# Engineering a nanobody against a bacterial cytochrome c

The target was a cytochrome c from the bacterial candidate phyla, possibly a single domain of the full protein.

Target sequence: MRGSGGRRAVTRRGAVAGRLLVLLVAALASDGAGADATAQSQIARGRALYVQYCFACHLPGSVGPELTREVLAGMGTARNLFNFIRTAMPQNAPGSLTDQEYWDILAHMLVEAGLLPAEMRPGPETADSIRLAP

Starting nanobody (VHH) sequence: QVQLQESGGGLVQAGGSLRLSCAASGNIFSDYVMGWYRQAPGKERELVAGITSLGNTNYADSVKGRFTISRDNAKNTVYLQMNSLKPEDTAVYYCAVIEYVGRLLGGYKTYWGQGTQVTVSS

Predicted structure:
């Protein structure tokens, strides 16, 4: 729950004049909140999955390597990272999660590593276009 | 404010068994990992075993097949069953609660117990 990526409060306004910018704020919040809520929901699910299936092994000094920005960026694309974790992770039960769960984990990892804007939704349709640049 | 109290350490002959317990007090959230670490004289503290609230476990290679970690979420208690003990298992064993804080995937905060001595004699 806590530890979602730093999001700016959207207090800036649209330009629509009107009585009580309440309606304007509500309209803008409705449009932005829908898209942001979907991406934020994916990141939150990914965080919970990361804690349950990835975190303990990837702690410093644990049995797996540390997952640094550089390690993740070295995979090149979200497609490549997905293919790797989908087939090899968790090491004690490779491939045991659903594809959507791996995409959710990937969203969390990339946002936390600073390799993906929090508004993007990694998935089959975006996999090849999400380039992981250091 | 997480406080941890270990118990169950002691002296045991090689090949024997011990069971460690660690009771946690304070707010232990479902996304915290619990585990056991150990530190032998002159060595750095190392992971022995970890367990999530859903029961997913990880073990150091040196203890796989001999040690079993388990967790009682209702009691906020973690256990380490240690079988087929070897002199090399001699160490102070520490209970840990580990909070993932996210930042750069390496962010965590560890709450430590005071430690319990395990001595395995040949």
């Amino acid at each position: 729950m806590r530890g979602s990526g730093g999001r700016r409060a959207v207090t800036r306004r649209g330009a629509v004049a009107g009585r009580l910018l309440v309606l304007l704020v509500a309209a803008l919040a409705s449009d932005g909140a829908g898209a942001d809520a979907t991406a934020q929901s994916q990141i939150a699910r990914g965080r919970a999955l990361y804690v349950q299936y990835c975190f303990a092994c990837h702690l410093p000094g644990s049995v797996g390597p540390e997952l640094t920005r550089e390690v993740l960026a070295g995979m090149g694309t979200a497609r490549n990272l997905f293919n790797f974790i989908r087939t090899a992770m968790p090491q004690n039960a490779p491939g045991s999660l659903t594809d959507q769960e791996y995409w959710d984990i990937l969203a969390h990892m990339l946002v936390e590593a600073g390799l993906l804007p929090a508004e993007m939704r990694p998935g089959p349709e975006t996999a090849d276009s999400i380039r992981l640049a250091p | 404010q997480v406080q941890l109290q270990e118990s169950g350490g002691g002296l045991v002959q090689a090949g024997g068994s011990l069971r460690l317990s660690c009771a946690a007090s304070g707010n232990i959230f479902s996304d915290y990992v619990m585990g056991w670490y150990r530190q032998a004289p002159g060595k750095e503290r190392e992971l022995v075993a970890g367990i999530t609230s859903l029961g997913n476990t990880n073990y150091a290679d040196s203890v796989k097949g001999r040690f079993t970690i388990s967790r009682d979420n209702a009691k906020n208690t973690v256990y380490l069953q240690m079988n087929s003990l070897k002199p090399e298992d001699t160490a102070v064993y520490y209970c840990a609660v580990i909070e993932y804080v996210g930042r750069l995937l390496g962010g965590y905060k560890t709450y430590w117990g005071q430690g319990t001595q395990v001595t395995v004699s040949s």

Residues are numbered sequentially along each chain, without an antibody numbering scheme. The site on the target comprised a helical stretch from Arg47 to His58, the loop that follows it, and a helical patch around His108, Met109 and Glu112. All structures and binding effects came from calculation, with no experimental measurement. Each candidate was made from the baseline, meaning the best design up to that point.

1. The candidate p.Thr52Ser + p.Tyr108Leu altered a CDR2 threonine that hydrogen-bonded to target Gln52 and a CDR3 ring lying against target Phe55, Leu59 and Pro60. Computed binding went down sharply. Ser52 bonded to the Gln52 backbone instead, Leu108 missed Leu59, and binder Leu105 lost much of its packing. Looser CDR3 packing may have contributed, although neither mutation was tested alone.

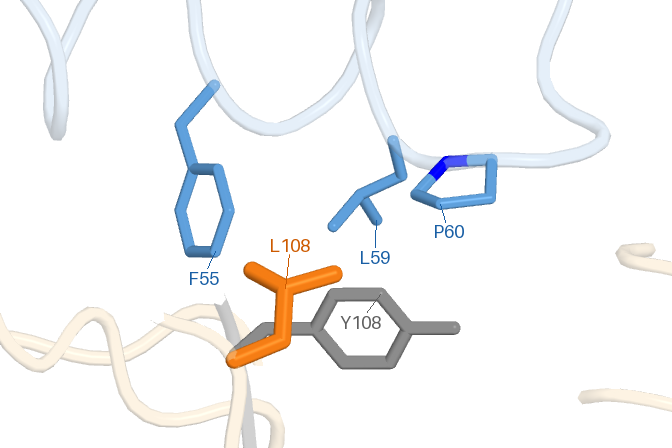
The p.Tyr108Leu site, with the old side chain in gray, the new one in orange, and target Phe55, Leu59 and Pro60 in blue. In every panel, a dashed line is a polar contact in that particular model; some don't hold up in repeat predictions, and the text doesn't count them.

2. In p.Tyr100Leu + p.Leu104Pro, both mutations fell in CDR3. Tyr100 had nestled among target Arg47, Tyr50, Val51, Phe55 and His108, while Leu104 shared a backbone hydrogen bond with target Glu112. The modelled interaction got weaker. Leu100 reached neither Tyr50 nor His108, a hydrogen-bond partner of the tyrosine, and Pro104, which has no backbone NH, only grazed Glu112. Either loss could explain the decline.

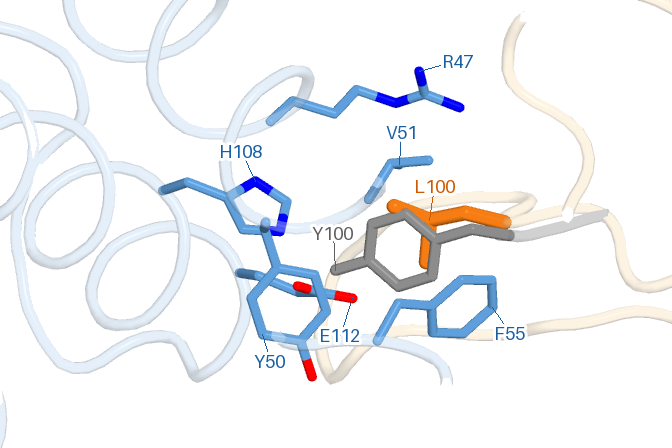
The p.Tyr100Leu site among target Arg47, Tyr50, Val51, Phe55 and His108.

3. The pair p.Asn56Lys + p.Tyr100Thr replaced the same tyrosine and a CDR2 asparagine that bonded to the backbone of target Gln52 and rested on Tyr53. It was predicted to diminish binding greatly. The nanobody could not be placed reliably, so no contacts were available to explain the result.

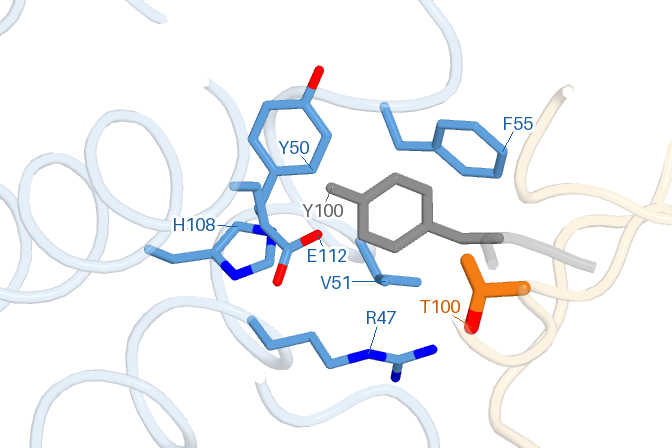
The p.Tyr100Thr mutation overlaid on the baseline pose, near target Tyr50, Phe55 and His108.

4. Before p.Val33Pro + p.Ser53Asn + p.Tyr108Arg, Val33 in CDR1 touched target Phe55, Ser53 in CDR2 bonded to target Gln52, and Tyr108 covered target Phe55, Leu59 and Pro60. Computed binding went down. The pose shifted, Asn53 made no hydrogen bond, and Arg108 missed Leu59. Although Pro33 added target Ala56, the salt bridge from binder Asp31 to target Arg47 broke, suggesting a cost spread across the interface.

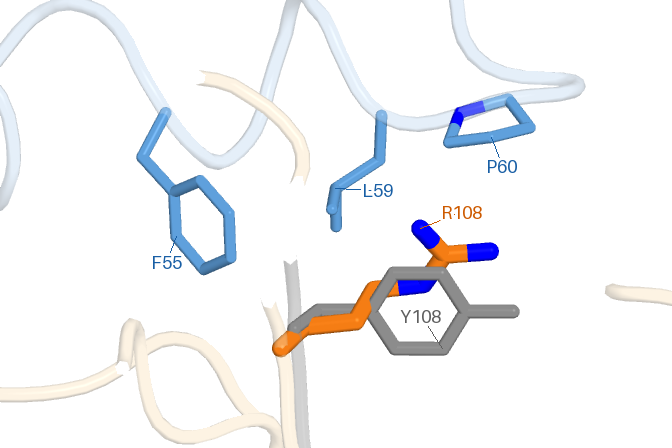
The p.Tyr108Arg site by target Phe55, Leu59 and Pro60, with the earlier binder overlaid on the new pose.

5. The candidate p.Leu54Ile + p.Val101Leu + p.Leu105Thr changed three aliphatic residues. Leu54 in CDR2 contacted target Gln52; in CDR3, Val101 brushed target Arg47 and Leu105 lay against target Tyr50, Leu67, Met109 and Glu112. The modelled interaction got stronger, and this became the baseline. Ile54 added target Tyr53, Thr105 met target Glu66 and Thr68, and Leu101 remained peripheral. Binder Leu104 took over Tyr50 and Met109, so a smaller residue at 105 may have let CDR3 engage both helices and loop.

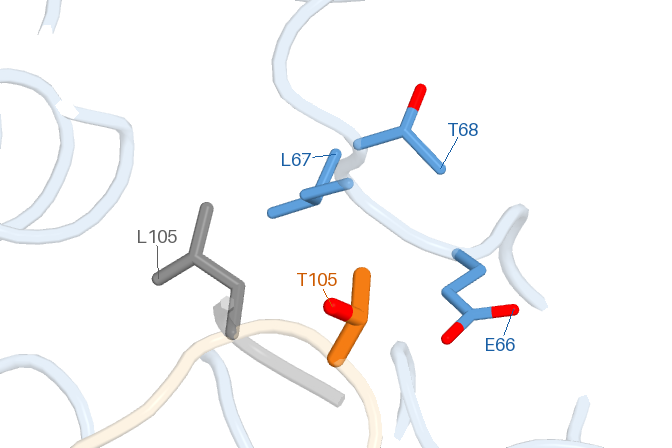
The p.Leu105Thr site by target Glu66, Leu67 and Thr68, with the earlier binder overlaid on the new pose.

6. In p.Thr52Asn + p.Asn58Ile + p.Leu104Val, the outgoing residues contacted target Gln52 (from Thr52), Ala56 and Cys57 (from Asn58), and Tyr50 and Met109 (from Leu104). The set was predicted to diminish binding. Ile58 and Val104 kept those partners, but Asn52 bonded to the Gln52 backbone, and binder Ser30, Ser53 and Ile54 lost their hydrogen bonds to that glutamine. Disruption of this polar network was a likely cause.

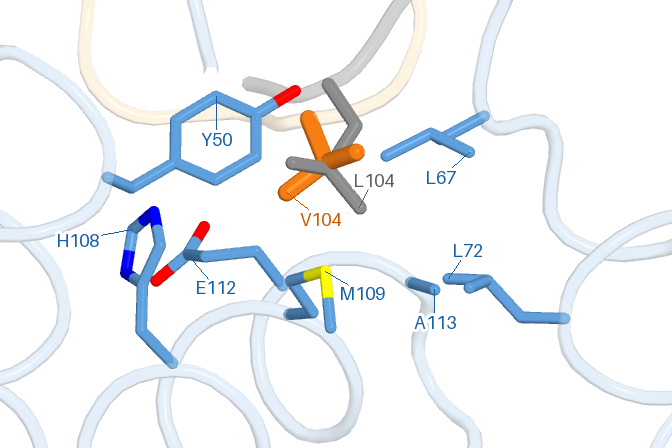
The p.Leu104Val site near target Tyr50, Leu67 and Met109.

7. The pair p.Thr105Ser + p.Tyr108His changed the threonine beside target Glu66 and Thr68 and the ring over target Phe55, Leu59 and Pro60. Computed binding went up, and both mutations were carried into the baseline. Binder His108 preserved the tyrosine's contacts, while Ser105 packed against target Glu66 and Leu67 and hydrogen-bonded to the backbone of target His58 and Leu67. Removing a methyl group perhaps let the hydroxyl approach the main chain, though the histidine may also have helped.

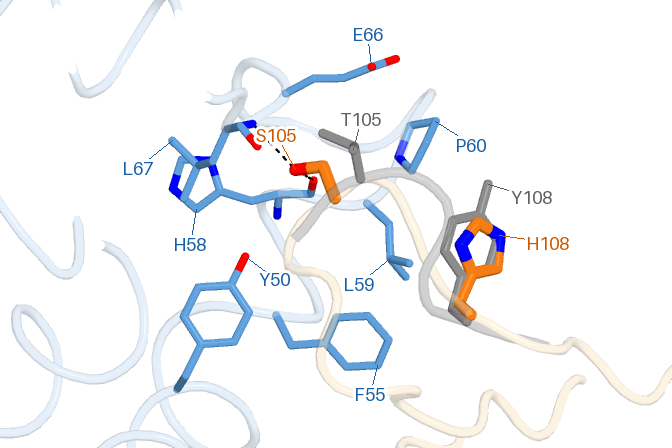
The p.Thr105Ser + p.Tyr108His sites with target Phe55, His58, Leu59, Pro60, Glu66 and Leu67.

8. The candidate p.Ser30Ile + p.Ser53Leu + p.Lys109Tyr replaced serines bonded to target Gln52 and a CDR3 lysine with no lasting target contact. The modelled interaction got much weaker. Ile30 retained its backbone hydrogen bond and Tyr109 found no partner, but Leu53 had no hydroxyl to offer Gln52. Binder Ser105 also lost its bonds to the target backbone. These polar losses probably outweighed the packing gained by Ile30.

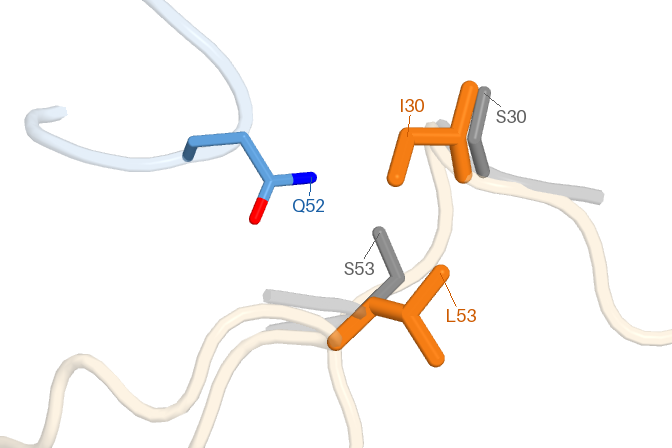
The p.Ser30Ile + p.Ser53Leu sites around target Gln52.

9. With p.Tyr100Glu + p.Leu104Met + p.His108Ile, CDR3 changed at the tyrosine between the target helices, the leucine on target Tyr50, Met109 and Glu112, and the histidine on target Phe55, Leu59 and Pro60. Computed binding fell steeply. Glu100 and Ile108 packed only against Phe55, and Met104 had no stable contact. Glu100 also sat near target Glu112, so charge repulsion plausibly compounded the lost packing.

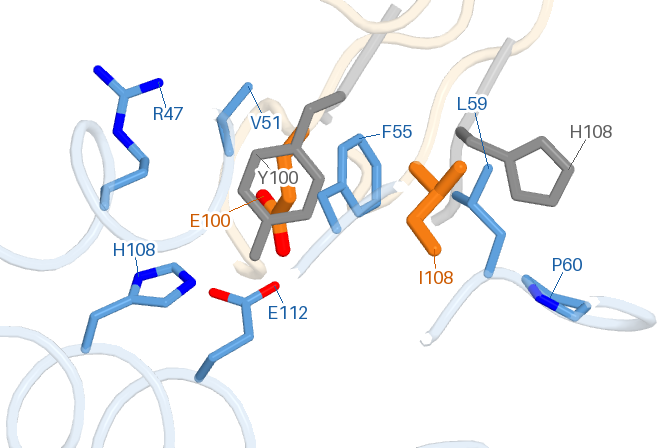
The p.Tyr100Glu + p.His108Ile sites with target Arg47, Phe55, Leu59, Pro60 and Glu112.

10. Before p.Leu101Ala + p.Gly102Tyr + p.Ser105Phe, Leu101 and Gly102 skimmed the surface around target Arg47, while Ser105 bonded to the target backbone. The combination was predicted to diminish binding substantially. Ala101 and Tyr102 stayed marginal, and Phe105 left the loop for target Ala113. A bulky ring without a hydroxyl presumably could not use the serine's niche.

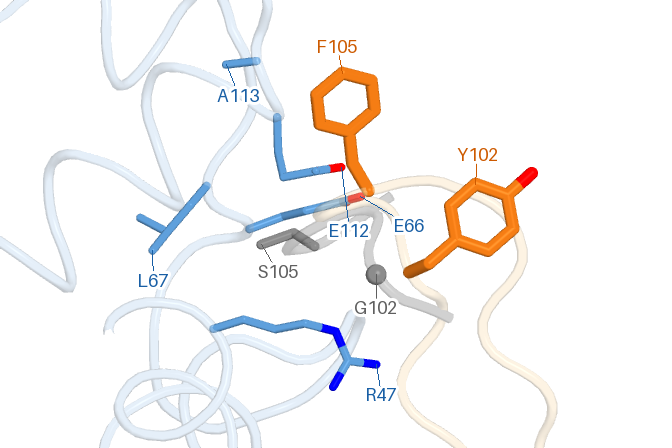
The p.Gly102Tyr + p.Ser105Phe sites near target Glu66, Leu67, Glu112 and Ala113, with the earlier binder overlaid on the new pose.

11. The candidate p.Val33Pro + p.Tyr100Trp + p.Arg103Glu altered the valine on target Phe55, the tyrosine bonded to target His108, and an arginine just reaching target Glu112. Computed binding dropped far below the baseline. No dependable pose emerged, so crowding by tryptophan and repulsion between glutamates remained conjecture.

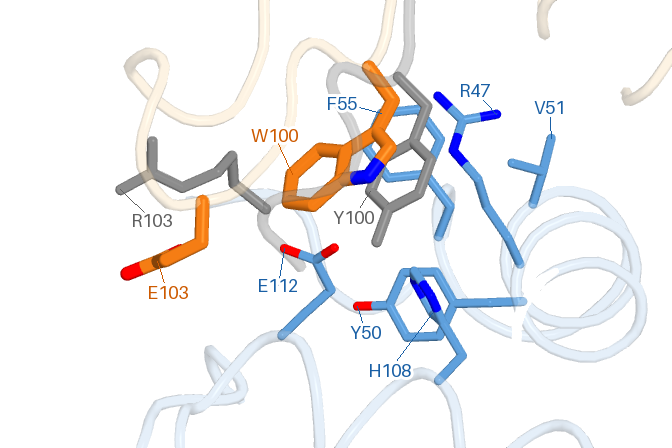
The p.Tyr100Trp + p.Arg103Glu mutations overlaid on the baseline pose, near target Tyr50, Phe55, His108 and Glu112.

12. In p.Thr52Val + p.Tyr59Phe + p.Glu99Asp, Thr52 had bonded to target Gln52, whereas Tyr59 and Glu99 only brushed target Val63 and Phe55, respectively. The modelled interaction weakened greatly. Val52 still packed against Gln52 without bonding to it, Phe59 and Asp99 stayed peripheral, and binder Ser30 and Ser105 lost backbone-mediated bonds. Valine resembles threonine in shape, which suggests that the missing hydroxyl mattered, although its effect was not isolated.

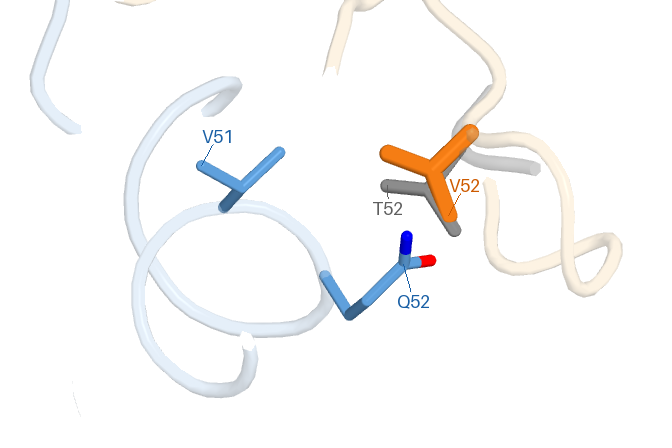
The p.Thr52Val site beside target Val51 and Gln52.

13. The pair p.Gly102Ser + p.Leu104Val replaced a glycine at the interface edge and the leucine against target Tyr50, Met109 and Glu112. Computed binding went down markedly. Val104 kept only Glu112, binder Arg103 moved onto target Tyr50 and Leu67, and Ser105 lost its bonds to the target backbone. CDR3 apparently rearranged, perhaps because both new residues allow less backbone freedom.

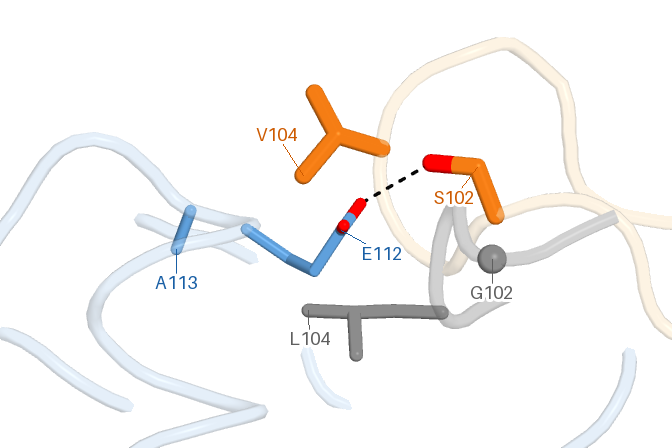
The p.Gly102Ser + p.Leu104Val sites by target Glu112 and Ala113, with the earlier binder overlaid on the new pose.

14. The candidate p.Ile54Thr + p.Gly102Tyr changed that glycine again, along with the isoleucine resting on target Gln52 and Tyr53. A large loss of binding was predicted. Both new residues made only glancing contact, and binder Ser30, Thr52 and Ser53 lost their hydrogen bonds to Gln52. Isoleucine's nonpolar bulk may have helped seat this network, though the glycine replacement could share responsibility.

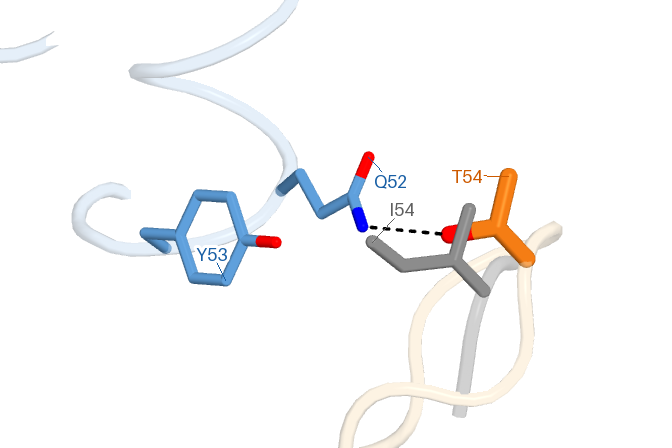
The p.Ile54Thr site beside target Gln52 and Tyr53.

15. With p.Asn56Lys + p.Tyr100Arg, basic residues replaced the asparagine at target Gln52 and Tyr53 and the tyrosine alongside target Arg47. The modelled interaction got far weaker. The pose was too uncertain to interpret, although positive charge near Arg47 could be unfavorable.

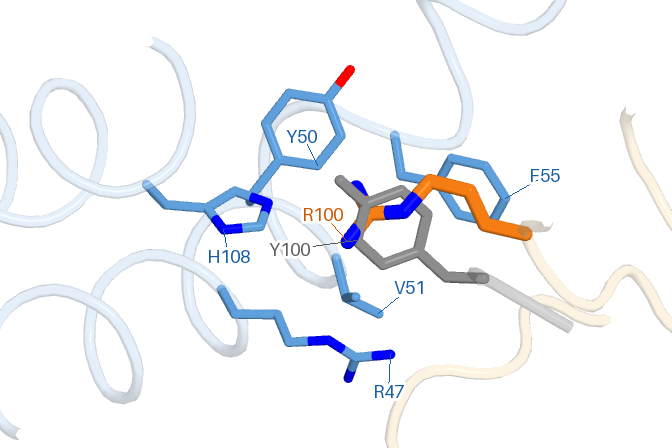
The p.Tyr100Arg mutation overlaid on the baseline pose, near target Arg47, Tyr50, Phe55 and His108.

16. Before p.Asp31Leu + p.Asn56Thr + p.Gly102His, Asp31 formed a salt bridge with target Arg47, Asn56 bonded to the backbone of target Gln52, and Gly102 lay at the rim. Computed binding went down heavily. Leu31 packed against target Arg47, Ala48 and Val51, but Thr56 and His102 scarcely reached the target, and much of the Gln52 network came apart. Nonpolar contact seemingly did not repay the lost polar pairing.

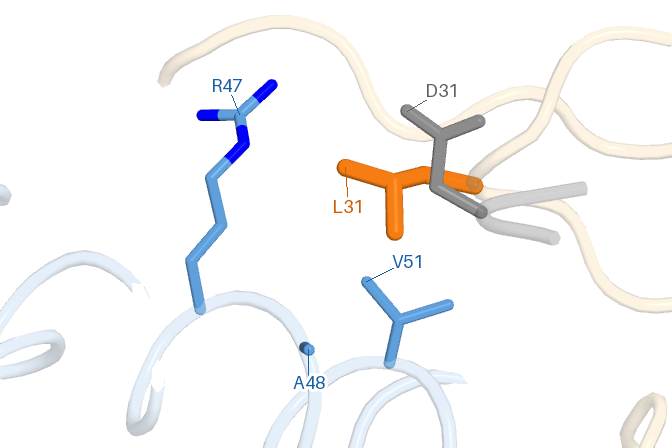
The p.Asp31Leu site with target Arg47, Ala48 and Val51.

17. The pair p.Thr52Leu + p.Leu101Glu exchanged the threonine bonded to target Gln52 and the leucine brushing target Arg47. It was predicted to diminish binding severely. Glu101 formed no salt bridge. Leu52 added target Val51 and Ala56, but binder Ser30, Ser53 and Ile54 lost their bonds to Gln52, possibly because the larger side chain displaced the glutamine.

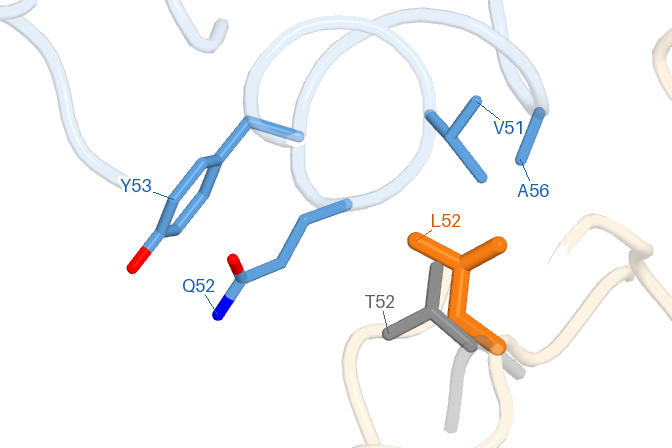
The p.Thr52Leu site among target Val51, Gln52, Tyr53 and Ala56.

18. In p.Ile98Val + p.Arg103Ile + p.Ser105Arg, Ile98 had touched target Phe55 and Leu59, Arg103 had grazed target Glu112, and Ser105 had bonded to the target backbone. The modelled interaction got weaker. Val98 lost Leu59, Arg105 found no steady partner, and Ile103 took target Tyr50 and Met109 from binder Leu104. The new packing largely replaced old packing, and so probably could not offset the losses.

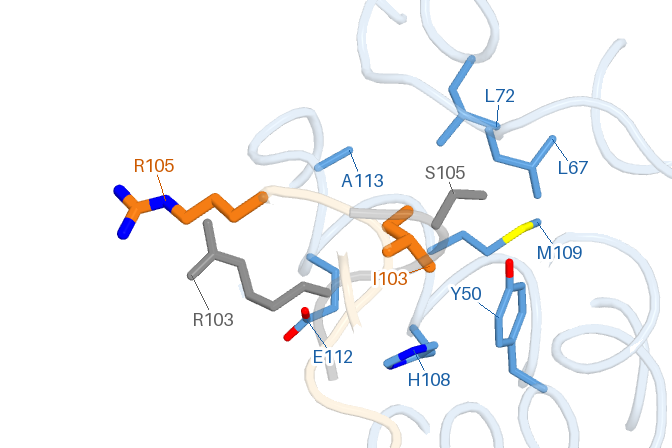
The p.Arg103Ile + p.Ser105Arg sites near target Tyr50, Leu67, Met109 and Glu112.

The best design overall was candidate 7, carrying p.Leu54Ile + p.Val101Leu + p.Leu105Ser + p.Tyr108His relative to the start. Its predicted binding was far stronger than that of the starting nanobody, and its interface was modelled with confidence.

Final sequence: QVQLQESGGGLVQAGGSLRLSCAASGNIFSDYVMGWYRQAPGKERELVAGITSIGNTNYADSVKGRFTISRDNAKNTVYLQMNSLKPEDTAVYYCAVIEYLGRLSGGHKTYWGQGTQVTVSS

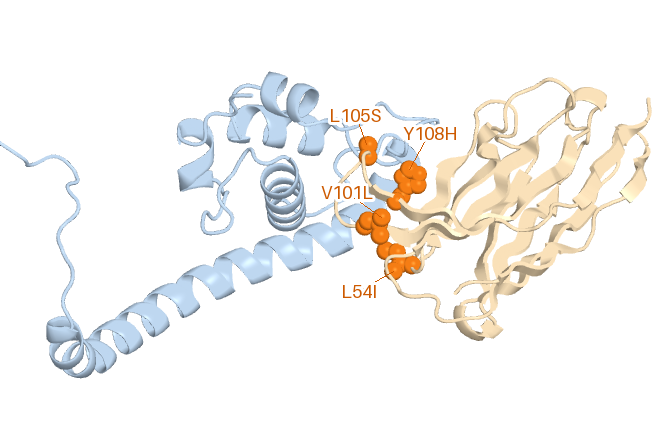
The whole final complex, with the target in pale blue, the binder in pale orange and the side chains that differ from the start as orange spheres.

Because mutations always came in groups, the preferences of single positions remain inferences. Around target Gln52, the predictions favor a hydrogen-bond network from binder Thr52, Ser53, Asn56 and the backbones of Ser30 and Ile54. Beside it, they favor an aliphatic side chain at binder position 54 against target Tyr53, and aspartate at 31 opposite target Arg47.

In CDR3, the predictions favor tyrosine at 100 to span the target helices, isoleucine at 98 and a flat ring such as histidine at 108 to cover target Phe55 and Leu59, and leucine at 104 against target Tyr50 and Met109. They also favor a flexible glycine at 102 and a small hydroxyl side chain at 105, where serine reached the target backbone. They argue against replacing binder Tyr100, especially with a charged residue, adding bulk at 102 or 105, or trading the hydrogen bonds around target Gln52 for extra nonpolar contact.